Supplementary note: sequence variants of an 89-residue minibinder against the selenium metabolism protein YedF

The target was the bacterial sulfurtransferase-like selenium metabolism protein YedF, possibly a single domain of it.

Target sequence: MADTIKSGPFVIVVNEDKMGRGNAELGAVLIKAFMHTLAGQTQKPDVMIFYNTGVKLTVQGSEVLEDLKQLEGEGVQLLVCGTCLNYFEVKDKLAAGVVSNMYDIVETMSSAGRLLVP

Starting binder sequence: SPNRVVLDLFLRARDGDRRVRFVFTRVDDRWARVTRSVTDDKGRTRTYERYVLINKGLKGFAPTKDYRLEYTVRRAPDGRLVVTLTVRQ

Every structure and every effect on binding described here came from a structure prediction model and was never measured, so each is best read as a reasonable guess.

The first variant carried the replacement L58->R in a binder loop. In the starting design, which served as the first template, L58 made no lasting contact with the target. The modelled interaction was essentially unchanged, and the template was kept. R58 also found no steady partner, although the model placed binder R50 in a salt bridge with target D46 and R68 in a hydrogen bond to the backbone of G73. A side chain that touches nothing before or after the change would be expected to matter little.

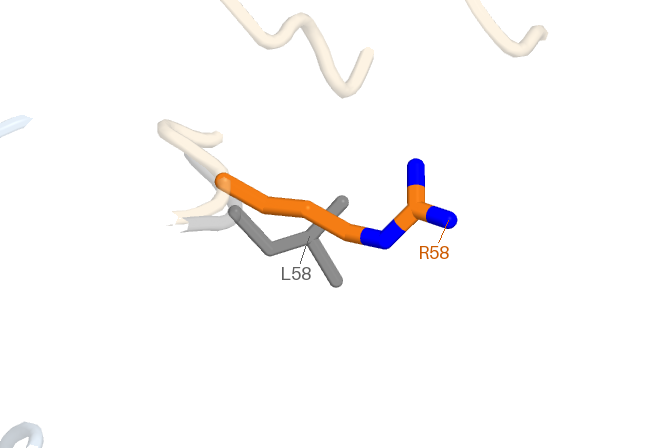
Close-up of L58->R, with the old side chain in gray and the new one in orange; no target residue (blue) was close enough to be drawn. Throughout, dashed lines are the polar contacts of just the one model drawn; the description keeps to bonds found in a majority of the models.

The next variant carried W31->L, on a binder strand. W31 lay against P9, V11, V47 and T108 of the target and hydrogen-bonded to S111. The replacement was predicted to impair binding, and the template stayed in place. The model gave no reliable placement for L31, so its contacts could not be read. Leucine is smaller than tryptophan and cannot form a side-chain hydrogen bond, which probably left both roles unfilled.

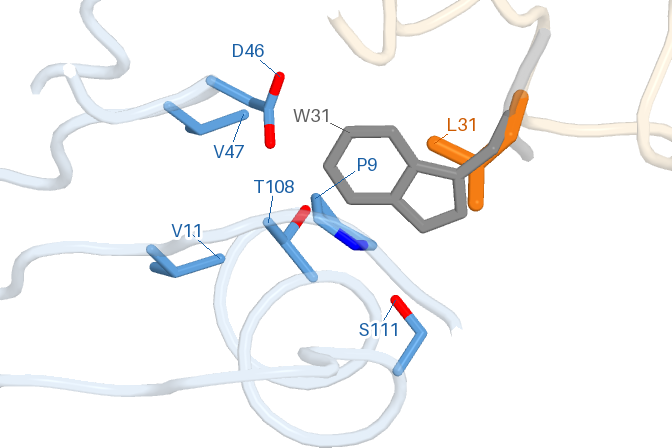
Close-up of W31->L with target residues P9, V11, D46, V47, T108 and S111.

Three replacements on one binder strand were then combined: R50->Y, Y51->Q and L53->V. R50 made only slight contact with K44, P45, D46, E74 and V76. Y51 covered G8, P9 and D46, and its backbone hydrogen-bonded to D46. L53 sat against V47, L79 and T108, with a backbone hydrogen bond to Q77. The variant was predicted to destabilize the complex severely and was dropped. No dependable interface was modelled, and the three effects could not be separated. One possible contributor was the loss of arginine's positive charge near the acidic D46 and E74.

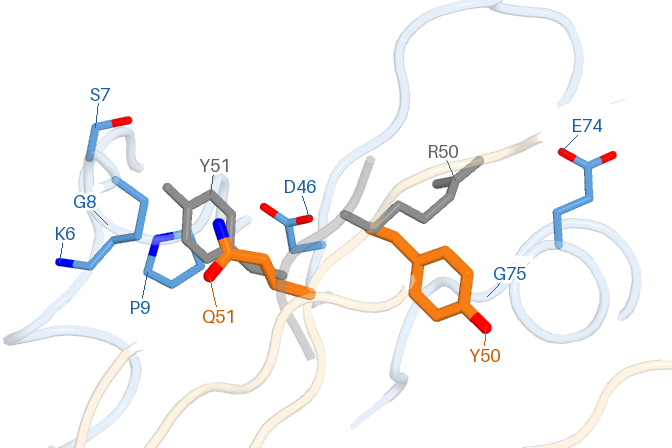
Close-up of Y51->Q and R50->Y with target residues K6, S7, G8, P9, D46, E74 and G75.

Y51->H was examined alone. The tyrosine covered G8, P9 and D46 and made a backbone hydrogen bond to D46. Predicted binding stayed about level, so the template did not change. H51 reproduced all of these contacts. Elsewhere, R50 gained a salt bridge with D46 and R68 a hydrogen bond to the backbone of G73, while R30 lost its salt bridge with E107. Histidine is also a flat aromatic residue, which may be why it could stand in for tyrosine.

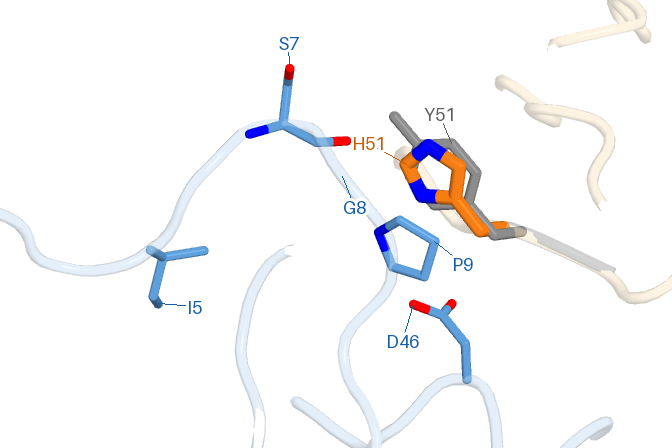
Close-up of Y51->H with target residues I5, S7, G8, P9 and D46.

The following variant joined R30->E, L53->Y and G60->E. R30 packed against E107, formed a salt bridge with it, and hydrogen-bonded to T108 and to the backbone of D104. L53 filled the space beside V47, L79 and T108, and its backbone bonded to Q77. G60 just grazed E72, G73 and G75. The modelled interaction became much weaker, and the template was retained. No trustworthy contacts emerged for the new residues. Both glutamates were introduced close to acidic target residues, so charge repulsion is a plausible factor, though the individual shares remain unknown.

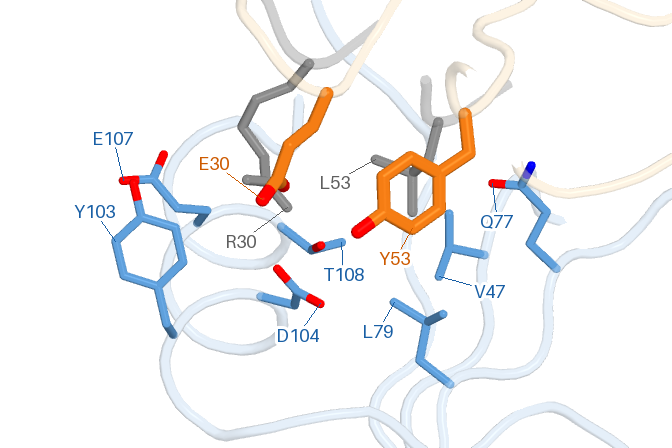
Close-up of L53->Y and R30->E with target residues V47, Q77, L79, Y103, D104, E107 and T108.

L53->V tested that strand position by itself. The leucine rested on V47, L79 and T108, and its backbone hydrogen-bonded to Q77. The replacement was predicted to weaken the complex, and the template stood. The model did not settle on a clear arrangement for V53. Valine is also nonpolar but smaller, so it may have filled the space beside these residues less completely.

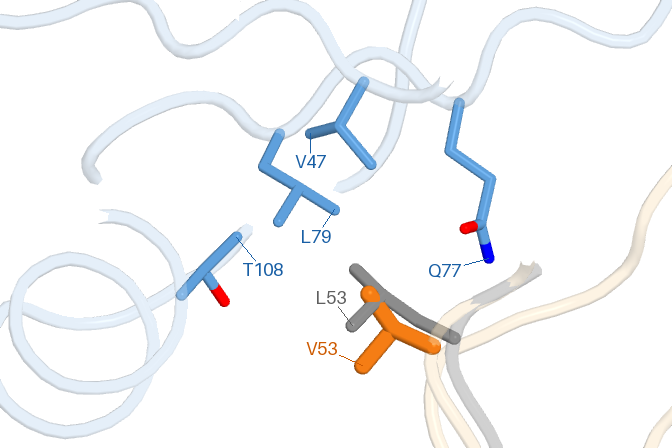
Close-up of L53->V with target residues V47, Q77, L79 and T108.

L53->F changed the same residue, with the same V47, L79 and T108 contacts and the same backbone bond to Q77 at stake. Here the predicted loss of binding was large, and the template was again kept. F53 could not be placed with confidence. The ring is bulkier than leucine's side chain and may not have been accommodated in the same space.

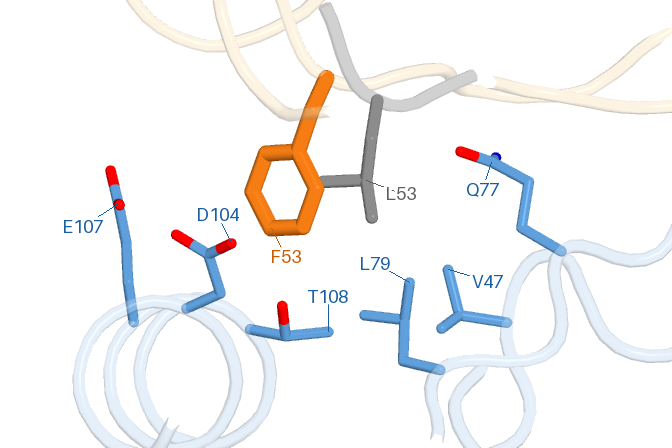
Close-up of L53->F with target residues V47, Q77, L79, D104, E107 and T108.

Another combination held R50->K, K56->E and F61->P. R50 lightly touched K44, P45, D46, E74 and V76. K56, in a loop, packed against D104 and formed a salt bridge with it, and F61 brushed G73. The variant was predicted to impair binding strongly and was not carried forward. Its contacts could not be assigned. K56->E put a negative charge where a positive one had faced D104, a likely source of repulsion, but the other two replacements may have contributed as much or more.

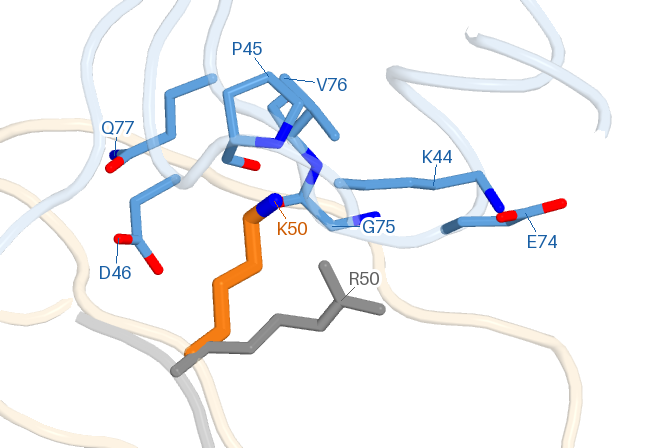
Close-up of R50->K, the variant laid onto the earlier design's pose, with target residues K44, P45, D46, E74, G75, V76 and Q77.

W31->Q, Y51->L and K56->E were made together next. W31 covered P9, V11, V47 and T108 and hydrogen-bonded to S111. Y51 lay on G8, P9 and D46, with its backbone bonded to D46, and K56 paired with D104. The complex was predicted to be greatly destabilized, leaving the template as it was. The model offered no usable view of the new contacts. Glutamine lacks the broad aromatic surface of W31, which could explain part of the loss, but the replacements were not tested apart.

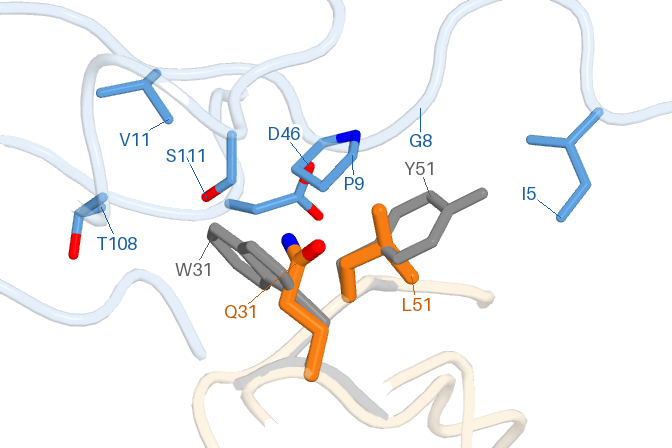
Close-up of W31->Q and Y51->L, the variant laid onto the earlier design's pose, with target residues I5, G8, P9, V11, D46, T108 and S111.

G57->L altered a loop glycine that made no steady contact with the target. The replacement was predicted to improve binding, and the variant became the new template. L57 itself only skimmed Q77 and V98. Its neighbors shifted more: L58 now packed on G75 and Q77, and K59 on E72 instead of Q77. Leucine may have helped by adding nonpolar surface near V98, although so light a contact explains the gain only in part.

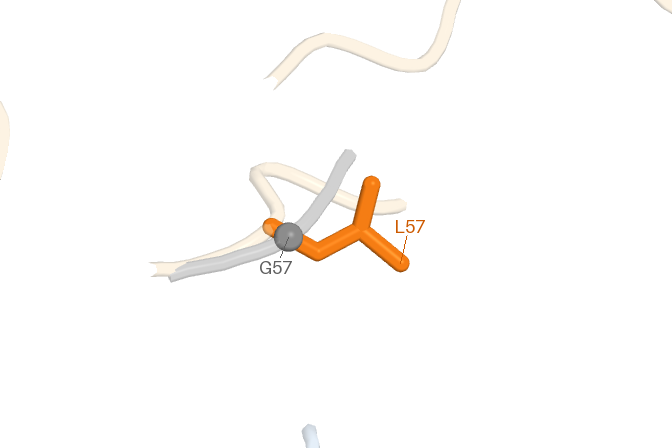
Close-up of G57->L; no target residue was close enough to be drawn.

On this new template, R30->Q, W31->Y and Y51->F were combined. R30 packed against E107. W31 still covered P9, V11, V47 and T108 and bonded to S111, and Y51 still covered G8, P9 and D46 with its backbone bond to D46. The modelled interaction weakened drastically, and the template was unchanged. None of the three new side chains had a dependable position. Glutamine gave up the positive charge facing E107, which may have cost something, but this set does not show which replacement mattered most.

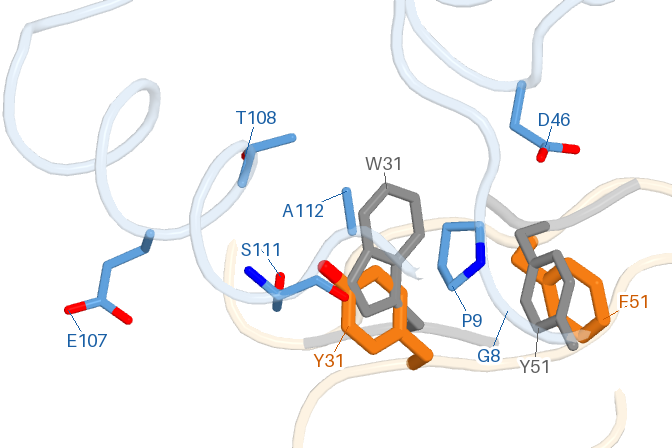
Close-up of W31->Y and Y51->F, the variant laid onto the earlier design's pose, with target residues G8, P9, D46, E107, T108, S111 and A112.

V52->P, L53->V and G60->S came next as a set. V52 slightly touched Q77. L53 packed on V47, L79 and T108 and held its backbone bond to Q77, while G60 shared a backbone-to-backbone hydrogen bond with G73. A large loss of binding was predicted, and the variant was set aside. The new contacts could not be read. Proline has no backbone N-H to donate and often disrupts strands, so V52->P may have been damaging, without being shown to be the sole cause.

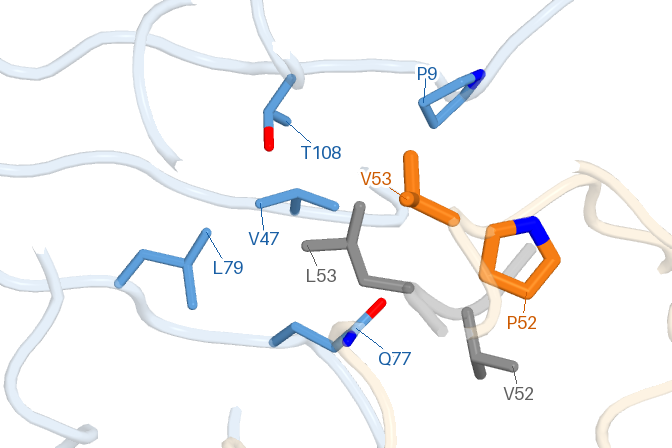
Close-up of L53->V and V52->P with target residues P9, V47, Q77, L79 and T108.

L57->F revisited the loop position that had become leucine, where L57 made light contact with Q77 and V98. It was predicted to impair binding severely, so leucine stayed in the template. F57 still grazed Q77 but no longer reached V98. V52 gained contact with Q77, whereas L58 lost G75 and Q77, and K59 lost E72. The bulkier aromatic ring may have been poorly accommodated by this loop.

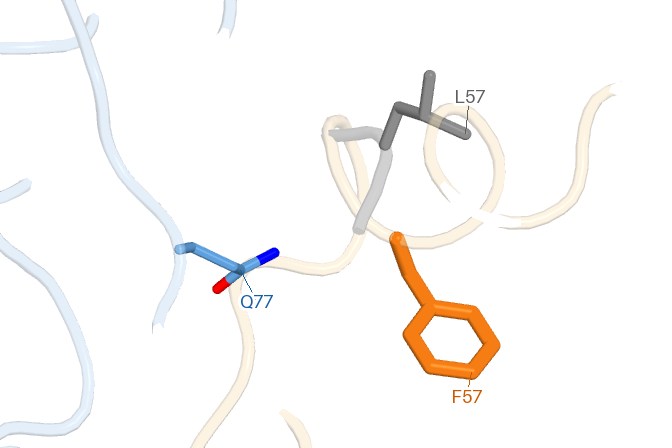
Close-up of L57->F with target residue Q77.

Y51->Q was then made alone. The tyrosine packed on G8, P9 and D46 and made its backbone hydrogen bond to D46. The complex was predicted to be strongly destabilized, and the template remained. No firm contacts were modelled for Q51. Glutamine is polar but has no aromatic ring, and the missing ring is the likeliest reason for the loss.

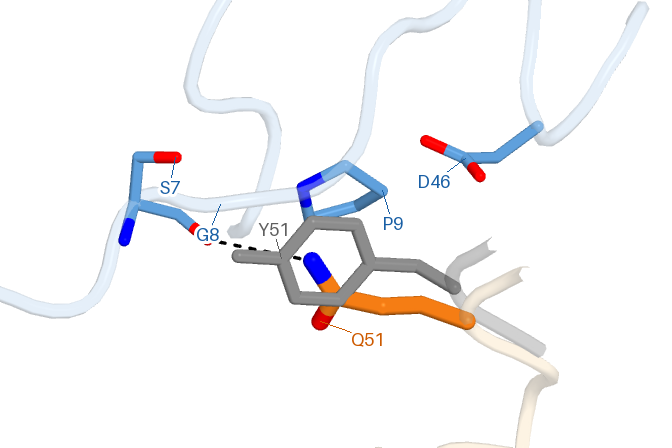
Close-up of Y51->Q with target residues S7, G8, P9 and D46.

K59->L replaced a strand lysine that packed on E72 and V98 and hydrogen-bonded to the backbone of G97. The modelled interaction grew weaker, and the lysine was retained. L59 packed on Q77 instead. Contacts also disappeared nearby: L53 with L79, K56 with D104, and L58 with G75. Leucine has neither the charge to suit E72 nor a group to hydrogen-bond to G97, which fits the decline.

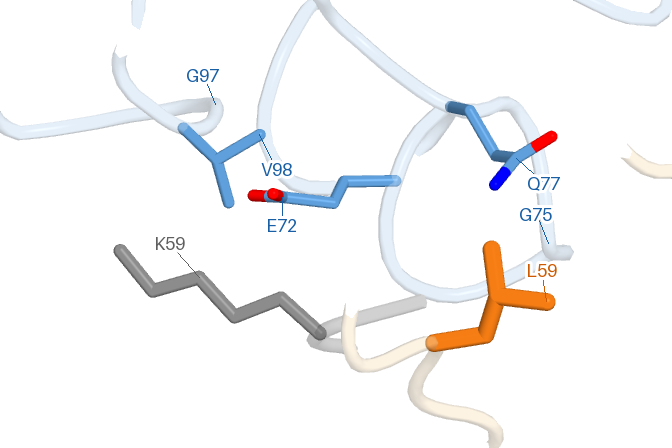
Close-up of K59->L with target residues E72, G75, Q77, G97 and V98.

K56->G, L58->R and K59->N were introduced together. K56 packed against D104 in a salt bridge, L58 lay on G75 and Q77, and K59 contacted E72 and V98 and bonded to the backbone of G97. The variant was predicted to stabilize the complex by a large margin and became the template. G56 touched nothing. R58 packed on V98 and made a backbone hydrogen bond to Q77, as did L57, and N59 packed on Q77. In exchange, L53 lost its backbone bond to Q77 and its contact with L79, and G60 lost its bond with G73. Contacts were traded as much as gained, so they do not fully explain the size of the improvement, nor can it be assigned to one replacement.

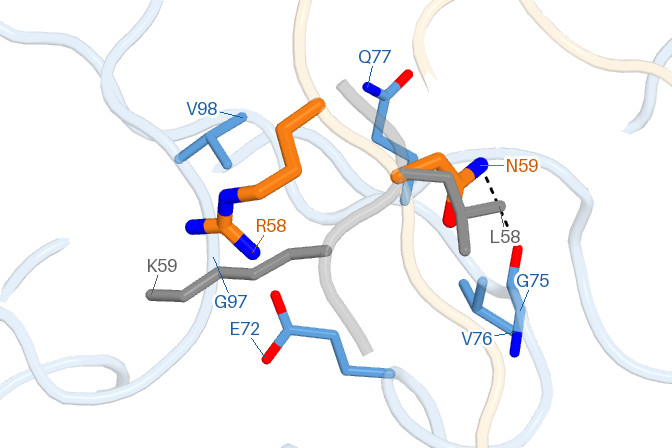
Close-up of L58->R and K59->N with target residues E72, G75, V76, Q77, G97 and V98.

G60->K changed a strand glycine that only grazed E72 and G75. It was predicted to improve binding and was carried forward. K60 packed on E72 and formed a backbone-to-backbone hydrogen bond with G75, and N55 gained a hydrogen bond to Q77. Lysine's positive charge beside the acidic E72 offers a simple explanation.

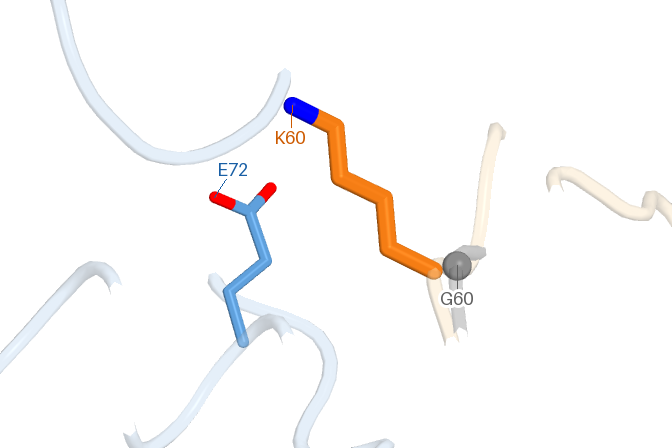
Close-up of G60->K with target residue E72.

L53->Y returned to the strand leucine, which in this template packed on V47 and T108. The replacement was predicted to weaken binding, and L53 was kept. Y53 packed on E107 rather than on V47 and T108. R30 moved its contact from E107 to S111, and R50 gained one with V76. The larger, more polar tyrosine probably suited the nonpolar surface of V47 less well than leucine did.

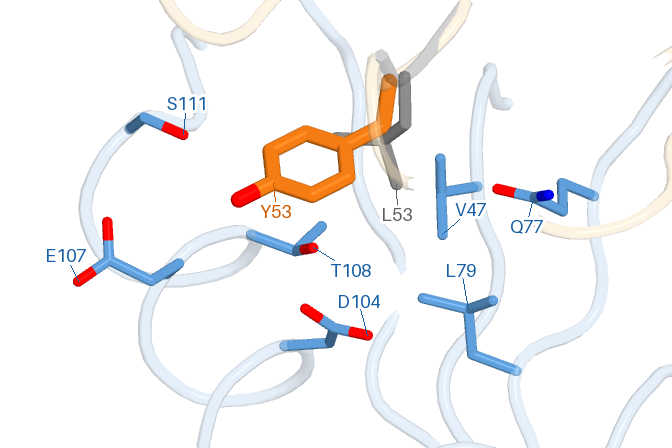
Close-up of L53->Y with target residues V47, Q77, L79, D104, E107, T108 and S111.

R30->E, W31->S and L57->D were combined on the same template. R30 packed on E107. W31 covered P9, V11, V47 and T108 and hydrogen-bonded to S111, and L57 packed on V98 with a backbone bond to Q77. The predicted damage to binding was large, and the template was kept. The new side chains had no reliable modelled positions. Aspartate would place a charge beside the nonpolar V98, one possible cause among the three.

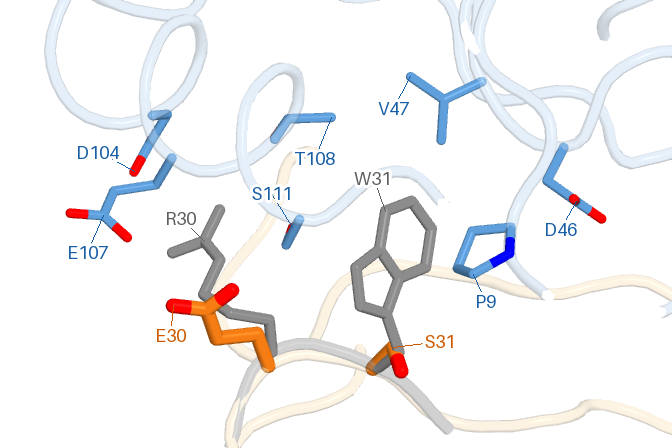
Close-up of W31->S and R30->E, the variant laid onto the earlier design's pose, with target residues P9, D46, V47, D104, E107, T108 and S111.

The best design overall was therefore the template carrying K56->G, G57->L, L58->R, K59->N and G60->K, predicted to bind far better than the starting design. Besides the contacts already described, its model showed R58 in a salt bridge with E72 and hydrogen-bonded to the backbone of G97, and R36 and R50 hydrogen-bonded to the backbone of E74, R50 also to that of P45.

Best binder sequence: SPNRVVLDLFLRARDGDRRVRFVFTRVDDRWARVTRSVTDDKGRTRTYERYVLINGLRNKFAPTKDYRLEYTVRRAPDGRLVVTLTVRQ

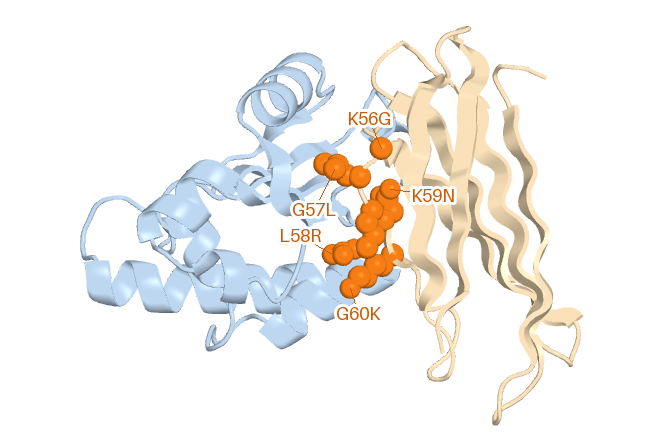
The whole complex, with the target in pale blue, the binder in pale orange, and the side chains that differ from the starting design as orange spheres.

Taken together, the predictions favor a binder that covers the target's nonpolar patch with closely fitted side chains and meets its acidic rim with positive charge. Position 31 favored tryptophan, which covered P9, V11, V47 and T108 and bonded to S111; leucine there was predicted to be worse, and the tyrosine, glutamine and serine variants failed only in combinations. Position 51 favored a flat ring over G8, P9 and D46: histidine matched tyrosine, glutamine did not, and phenylalanine was never isolated. Position 53 favored leucine against V47 and T108, since valine, phenylalanine and tyrosine were each predicted to be worse. Position 57 favored leucine over glycine or phenylalanine.

Near E72, the predictions favor lysine at position 60. Arginine at 58 and asparagine at 59 belonged to a strongly favored set that also removed the lysine at 56, so their separate worth is unknown; arginine at 58 did nothing alone in the starting design, and leucine at 59 was unfavorable. Acidic side chains facing E72, D104 or E107 are best avoided on charge grounds, although the glutamates at positions 30, 56 and 60 were tried only alongside other replacements. The same doubt applies to proline at 52 or 61.